The target was the ubiquitin Mut7-C domain-containing protein from Eubacteriales.

Target sequence: MKITIRFYGPLDKYGSQLGLYQQEIKSDFTLAQLVEQLGVPYSSLGLVVVNSVKRDVGYRLEENDEVKFFPIIAGG

Starting binder: DLAKKRFFDLISAIYEAVSKYQKVGSIYEDLGEGDYRFTIKAKGKNDLRVEIELFDGKITVSVRSDNKKIYDAVMALAKAQ

Co-folded model of the target and the binder:
Amino acid sequence: MKITIRFYGPLDKYGSQLGLYQQEIKSDFTLAQLVEQLGVPYSSLGLVVVNSVKRDVGYRLEENDEVKFFPIIAGG
Amino acid sequence: DLAKKRFFDLISAIYEAVSKYQKVGSIYEDLGEGDYRFTIKAKGKNDLRVEIELFDGKITVSVRSDNKKIYDAVMALAKAQ
Repeated sequence: MKITIRFYGPLDKYGSQLGLYQQEIKSDFTLAQLVEQLGVPYSSLGLVVVNSVKRDVGYRLEENDEVKFFPIIAGG
Repeated sequence: DLAKKRFFDLISAIYEAVSKYQKVGSIYEDLGEGDYRFTIKAKGKNDLRVEIELFDGKITVSVRSDNKKIYDAVMALAKAQ
């Protein structure tokens, strides 16, 4: 299935390209599995928003989900 | 629920708009009872701070910036909500 990904700020280095891009994933894939596949450290994530809704890593991804990753501010 | 969706859409738009001009990070706070705060700050600097709050179903935006383009972009997005 296809989803759309956006990494913000310093997290851009984990994306395949800057800005909003499509990513092919397995059906029945969780947000945790996506984070692990992309190599994003959990300690670097501040907030994950899917389709304008905050989700935790147990969220099951759906076709055409728009997933936005926001960083944590390190030390202010 | 509709206010939460507007809030999360707005923080995405503002973060993206600010990021065009300056490297920033964010702080997300769940204040309880459906209230939230999202703060955008310049890393290691005091020249930029944007706070977006959802409180009692109302969204407020405050911005402190030395950059007029950032200030104007944030305020335009805040008014569009």

All structures and effects on binding were a prediction model's estimates, presumably reasonable but never measured.

## Trial 1: Ser12 and Gly32

The binder received alanine in place of Ser12, in its first helix, and serine in place of Gly32, in its first strand. The starting design had no reliable placement on the target, so neither old residue had assignable contacts. The variant scored above it and became the working design.

Ala12 rested against the target's Phe70, while Ser32 made no lasting contact. A methyl group plausibly suited the aromatic ring better than a hydroxyl did, although neither replacement was tested alone.

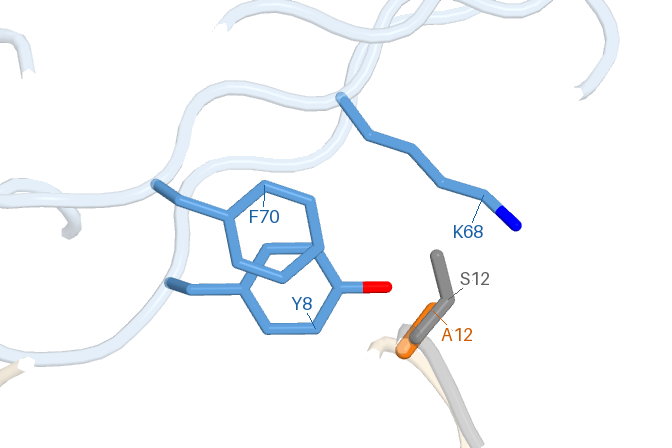
Alanine (orange) in place of binder Ser12 (gray), with target Tyr8, Lys68 and Phe70 (blue). In every panel, a dashed line is a polar contact in that particular model; only those that persist from model to model count as bonds in the text.

## Trial 2: Phe8

Leucine was tried in place of Phe8, a first-helix residue whose ring lay against the target's Leu47, Val49, Ser52 and Lys54. Predicted binding was weaker, and Phe8 stayed.

The model could no longer place the binder with confidence. Leucine is also hydrophobic, so the missing ingredient was probably the broad, flat ring.

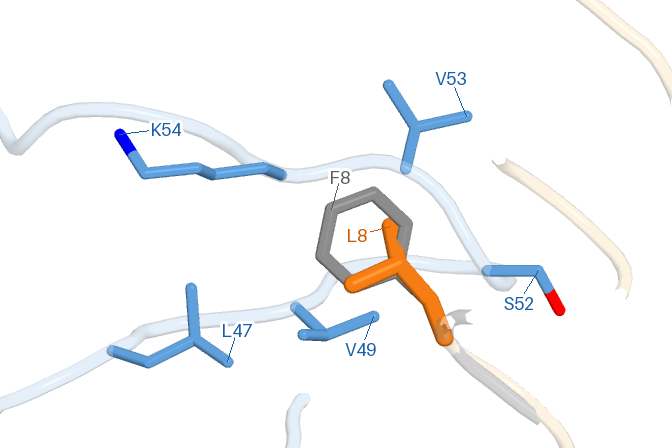
Leucine in place of binder Phe8, with target Leu47, Val49, Ser52, Val53 and Lys54.

## Trial 3: Ala12

This trial put arginine in place of Ala12, the helix residue touching the target's Phe70. The variant was far inferior by the score and was set aside.

No dependable binding arrangement emerged. A long, charged side chain presumably fitted poorly beside Phe70, and the target's nearby Lys68 may have repelled it.

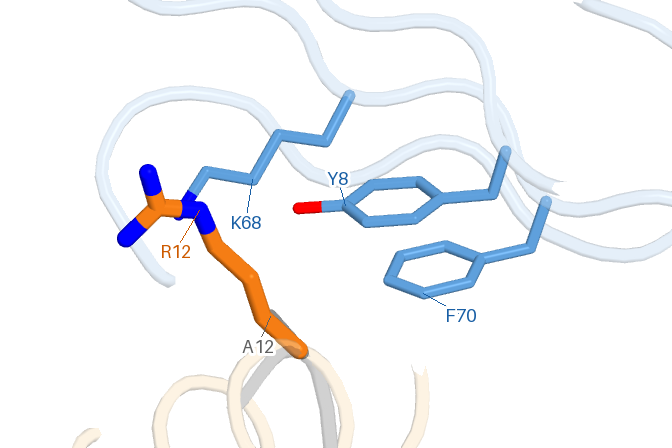
Arginine in place of binder Ala12, overlaid on the earlier design's pose, with target Tyr8, Lys68 and Phe70.

## Trial 4: Lys4

Glutamate went in place of Lys4, which sat early in the first helix and only grazed the target's Ser52. The modelled interface improved, and Glu4 entered the working design.

Glu4 lightly touched the target's Ser52, Val53 and Lys54. Elsewhere, binder Ile27 gained packing against target Leu47 and Phe70, and binder Tyr15 left target Gly9. Binder Ser26 exchanged its hydrogen bonds to the backbone of target Pro71 and Ile73 for a different bond to the Ile73 backbone. A negative charge near Lys54 was probably more favorable than a positive one, though no salt bridge appeared.

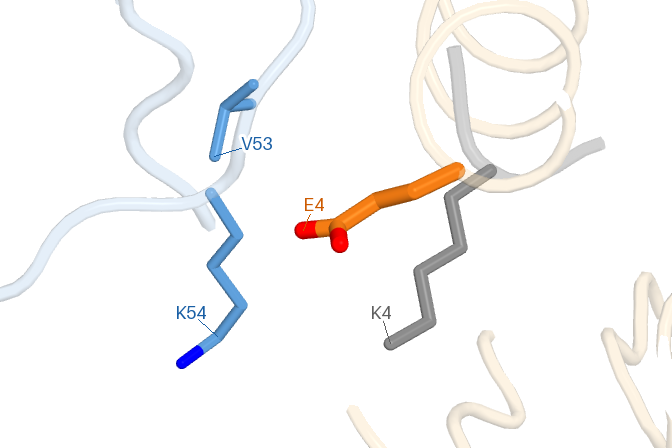
Glutamate in place of binder Lys4, with target Val53 and Lys54.

## Trial 5: Glu4

Next came isoleucine in place of Glu4, the helix residue that brushed the target's Ser52, Val53 and Lys54. This variant scored far below the working design, which kept its glutamate.

Ile4 made only a faint contact with Ser52. Binder Glu16 lost its hydrogen bond and packing with target Tyr8, and binder Ser26 lost its bond to target Ile73. The position seemed to reward a polar, negative group, beyond the mere removal of lysine's charge.

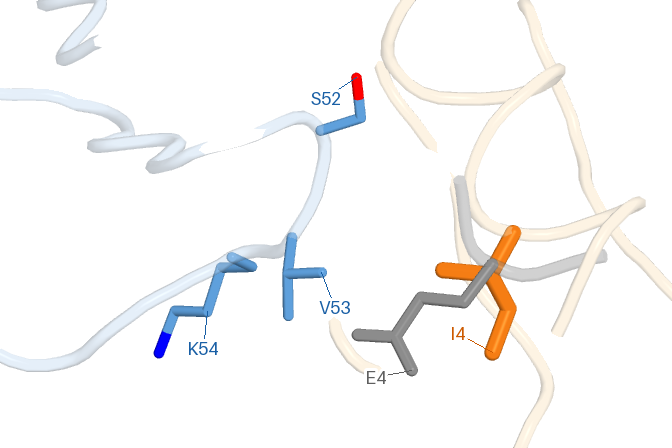
Isoleucine in place of binder Glu4, with target Ser52, Val53 and Lys54.

## Trial 6: Phe8 alongside Glu4

Leucine in place of Phe8 was tried again, now with Glu4 in the same helix. The ring had still covered the target's Leu47, Val49, Ser52 and Lys54. The modelled interface deteriorated, so phenylalanine was retained.

The binder shifted, with Leu8 meeting target Val49, Val53 and Lys54 but missing Leu47 and Ser52. The contact changes at binder Tyr15, Ser26 and Ile27 from trial 4 were reversed. Leucine apparently could not span the same patch as the ring.

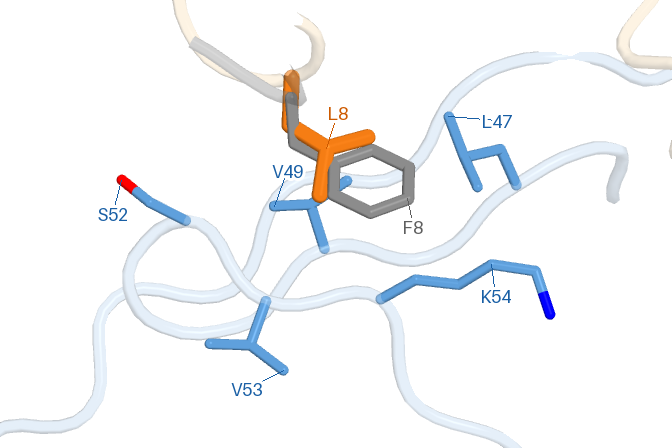
Leucine in place of binder Phe8, shown beside target Leu47, Val49, Ser52, Val53 and Lys54.

## Trial 7: Phe38

In the binder's second strand, tryptophan went in place of Phe38, which had leaned on the target's Leu47 and Lys54. Predicted binding was much weaker, and the replacement was dropped.

Trp38 contacted target Leu47 and Phe70 in an altered pose. Binder Tyr28 settled onto target Leu47 and Lys54, while binder Ile27 came away from Leu47 and Phe70. The larger ring system may have been too bulky to fit without displacing the binder.

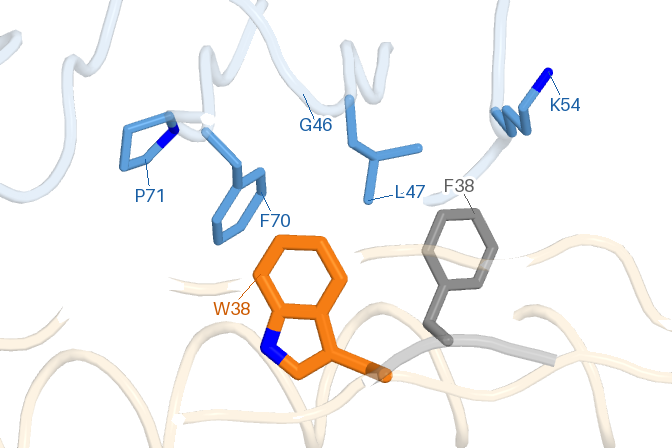
Tryptophan in place of binder Phe38, with target Gly46, Leu47, Lys54, Phe70 and Pro71.

## Trial 8: Glu16

Phenylalanine was put in place of Glu16, a first-helix residue that formed a salt bridge with target Arg6 and both hydrogen-bonded to and lay against target Tyr8. The variant scored about level with the working design, and Glu16 remained.

Phe16 only skimmed Arg6 and Tyr8. Binder Ala12 and Tyr15 picked up target Lys68 and Gly9, respectively, while binder Ile27 lost its packing. Either the gains offset the losses, or the glutamate's polar bonds contributed little, as often happens where water competes for them.

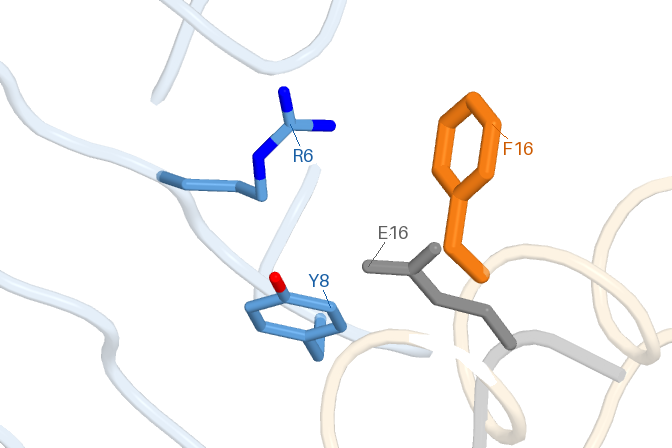
Phenylalanine in place of binder Glu16, with target Arg6 and Tyr8.

## Trial 9: Gly25

The first strand received phenylalanine in place of Gly25, which had been in marginal contact with the target's Pro71, Ile72 and Ile73. By the score the variant was inferior, and glycine was kept.

Phe25 lay against target Ala74, and their backbones shared a hydrogen bond. However, binder Ser26 lost its bond to target Ile73, and binder Ile27 left target Leu47 and Phe70. The new contacts perhaps failed to repay the disturbance to the strand.

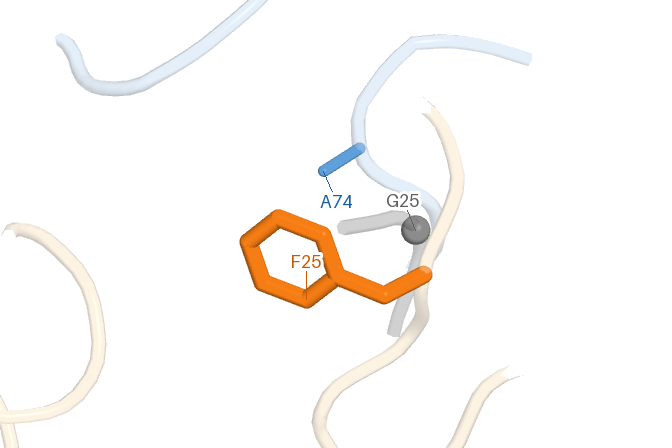
Phenylalanine in place of binder Gly25, with target Ala74 and the old binder overlaid on the new pose.

## Trial 10: Lys43

Isoleucine was tried in place of Lys43, a binder loop residue with no consistent target contact. Predicted binding was stronger, and this variant became the working design.

Ile43 settled against the target's Pro10. Binder Ile11, Tyr15 and Glu16 gained packing with target Phe70, Gly9 and Arg6, respectively, while binder Ile27 lost its packing and Ser26 lost a bond to target Ile73. Proline's nonpolar ring likely offered isoleucine a surface that flexible, charged lysine had not used.

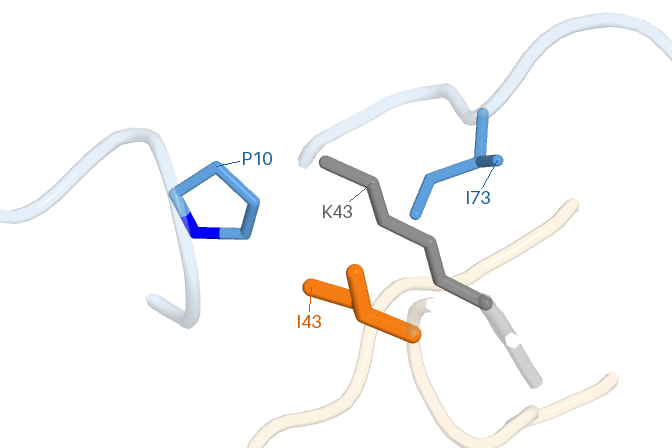
Isoleucine in place of binder Lys43, with target Pro10 and Ile73.

## Trial 11: Aspartate at position 8

Aspartate went in place of Phe8, the helix residue spanning the target's Leu47, Val49, Ser52 and Lys54. The modelled interface deteriorated sharply, and the working design was unchanged.

The binder's placement became uncertain. Even with Lys54 nearby, a short, charged side chain was presumably a poor partner for the hydrocarbon surfaces of Leu47 and Val49.

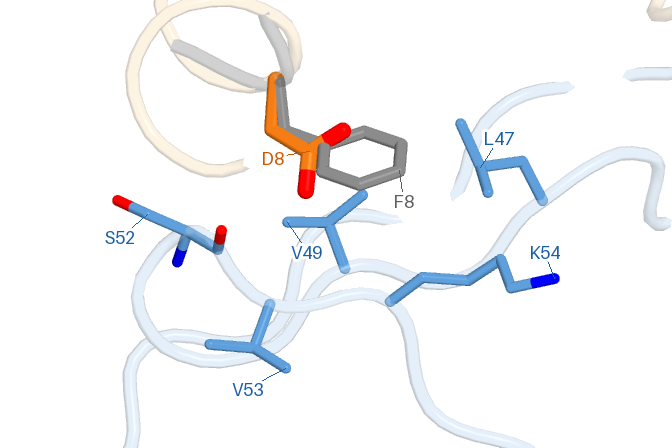
Aspartate in place of binder Phe8, overlaid on the earlier design's pose, with target Leu47, Val49, Ser52, Val53 and Lys54.

## Trial 12: Alanine at position 8

Alanine in place of Phe8 removed the ring that reached from the helix to the target's Leu47, Val49, Ser52 and Lys54. The result scored far below the working design and was not kept.

Again the model found no convincing pose. Since alanine is nonpolar and favors helices, the loss pointed to side-chain size and shape, consistent with the milder setbacks from leucine.

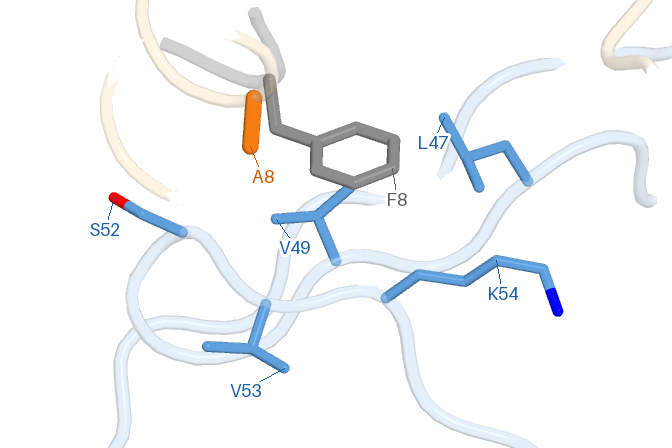
Alanine in place of binder Phe8, with target Leu47, Val49, Ser52, Val53 and Lys54.

## Trial 13: Tyr28 and Ile43

This trial combined phenylalanine in place of Tyr28, in the first strand, with valine in place of Ile43, in the loop. Tyr28 had contacted target Leu47 and Lys54, and Ile43 target Pro10. Predicted binding was weaker, and neither replacement was carried forward.

Phe28 kept the tyrosine's partners, but Val43 had no stable contact. Valine may have been too short to reach Pro10, although the cost of removing the tyrosine hydroxyl could not be separated out.

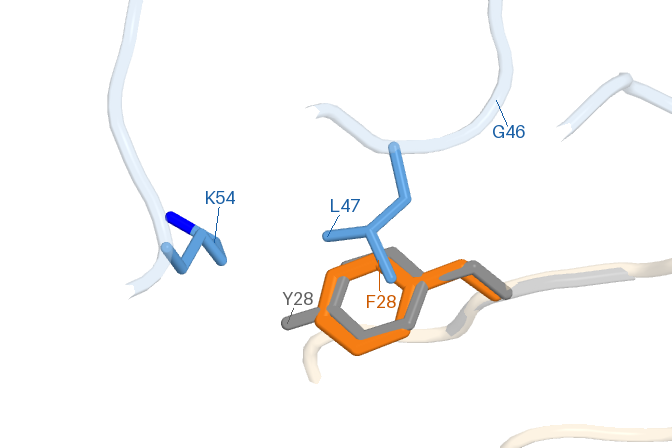
Phenylalanine in place of binder Tyr28, with target Gly46, Leu47 and Lys54.

## Trial 14: Val24

Methionine was put in place of Val24, a first-strand residue just within reach of the target's Gly9 and Pro10. Predicted binding was about the same, and valine stayed.

Met24 only brushed Pro10. Binder Ile11 moved from target Phe70 to Leu47, binder Ser26 traded target Pro71 for new contacts with Ile72 and Ile73, and binder Glu16 lost packing with target Arg6. Position 24 seemed too peripheral for this exchange of nonpolar side chains to matter.

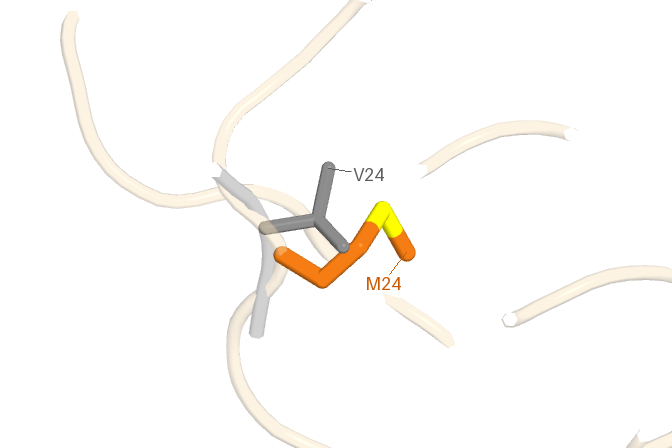
Methionine in place of binder Val24, with no target residue near enough to be drawn.

## Trial 15: Another pairing at positions 28 and 43

The binder received glutamate in place of Tyr28 and tyrosine in place of Ile43. The old strand residue had rested on target Leu47 and Lys54, and the old loop residue on target Pro10. The pair proved far inferior by the score and was discarded.

Glu28 still touched Leu47 and formed a salt bridge with Lys54. Tyr43 met target Ile73 instead of Pro10, and binder Ile11 lost target Phe70. The salt bridge apparently could not make up for lost nonpolar packing, but neither replacement could be blamed individually.

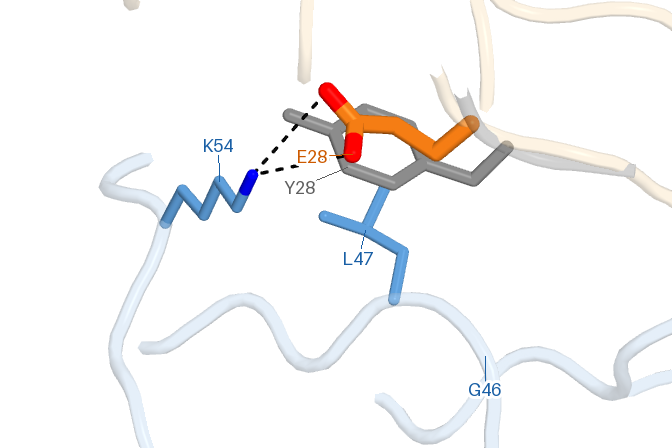
Glutamate in place of binder Tyr28, with target Gly46, Leu47 and Lys54.

## Trial 16: Asp30

Glutamate went in place of Asp30, a first-strand residue that formed a salt bridge with the target's Lys54. The variant scored about even with the working design, which kept Asp30.

Glu30 made only slight contact with Lys54. Perhaps a nearby negative charge sufficed, or the bridge had contributed little.

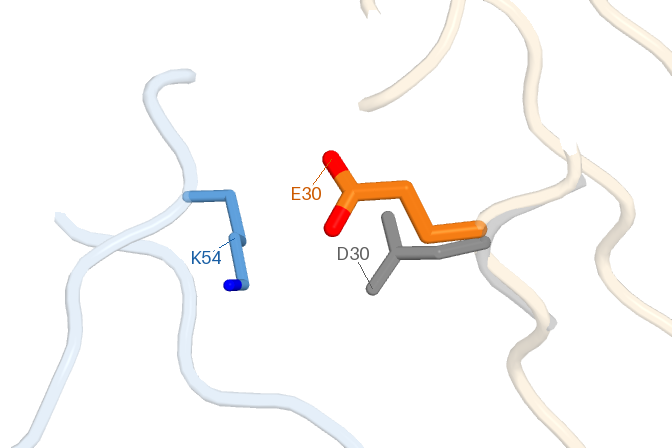
Glutamate in place of binder Asp30, with target Lys54.

## What the predictions favored

The best design was that of trial 10, which carried Glu4, Ala12, Ser32 and Ile43. It scored far above the start and had a confidently predicted interface.

Final binder: DLAEKRFFDLIAAIYEAVSKYQKVGSIYEDLSEGDYRFTIKAIGKNDLRVEIELFDGKITVSVRSDNKKIYDAVMALAKAQ

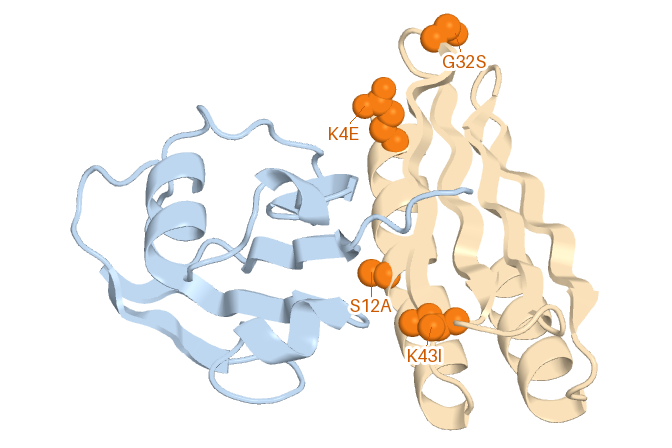
The final complex, with the target pale blue, the binder pale orange and side chains that differ from the start as orange spheres.

The predictions favored aromatic and nonpolar cover for the target's strands. Binder Phe8 spanned target Leu47, Val49, Ser52 and Lys54. Binder Tyr28 and Phe38 also met Leu47, while Ile11, Tyr15 and Phe38 gathered on target Phe70. Polar links completed the interface, joining binder Asp9 to target Ser52, Glu16 to target Arg6 and Tyr8, Ser26 to the target backbone at Pro71 and Ile73, and Asp30 to target Lys54.

The preferred binder had phenylalanine at positions 8 and 38, glutamate at 4, a small residue at 12, glycine at 25 and isoleucine at 43 to reach target Pro10. Positions 16, 24 and 30 tolerated the replacements tried, while Tyr28 was never varied alone. The predictions argued against a smaller or charged residue at 8, a long positive one at 12, a hydrophobic one at 4, and added bulk at 25 or 38.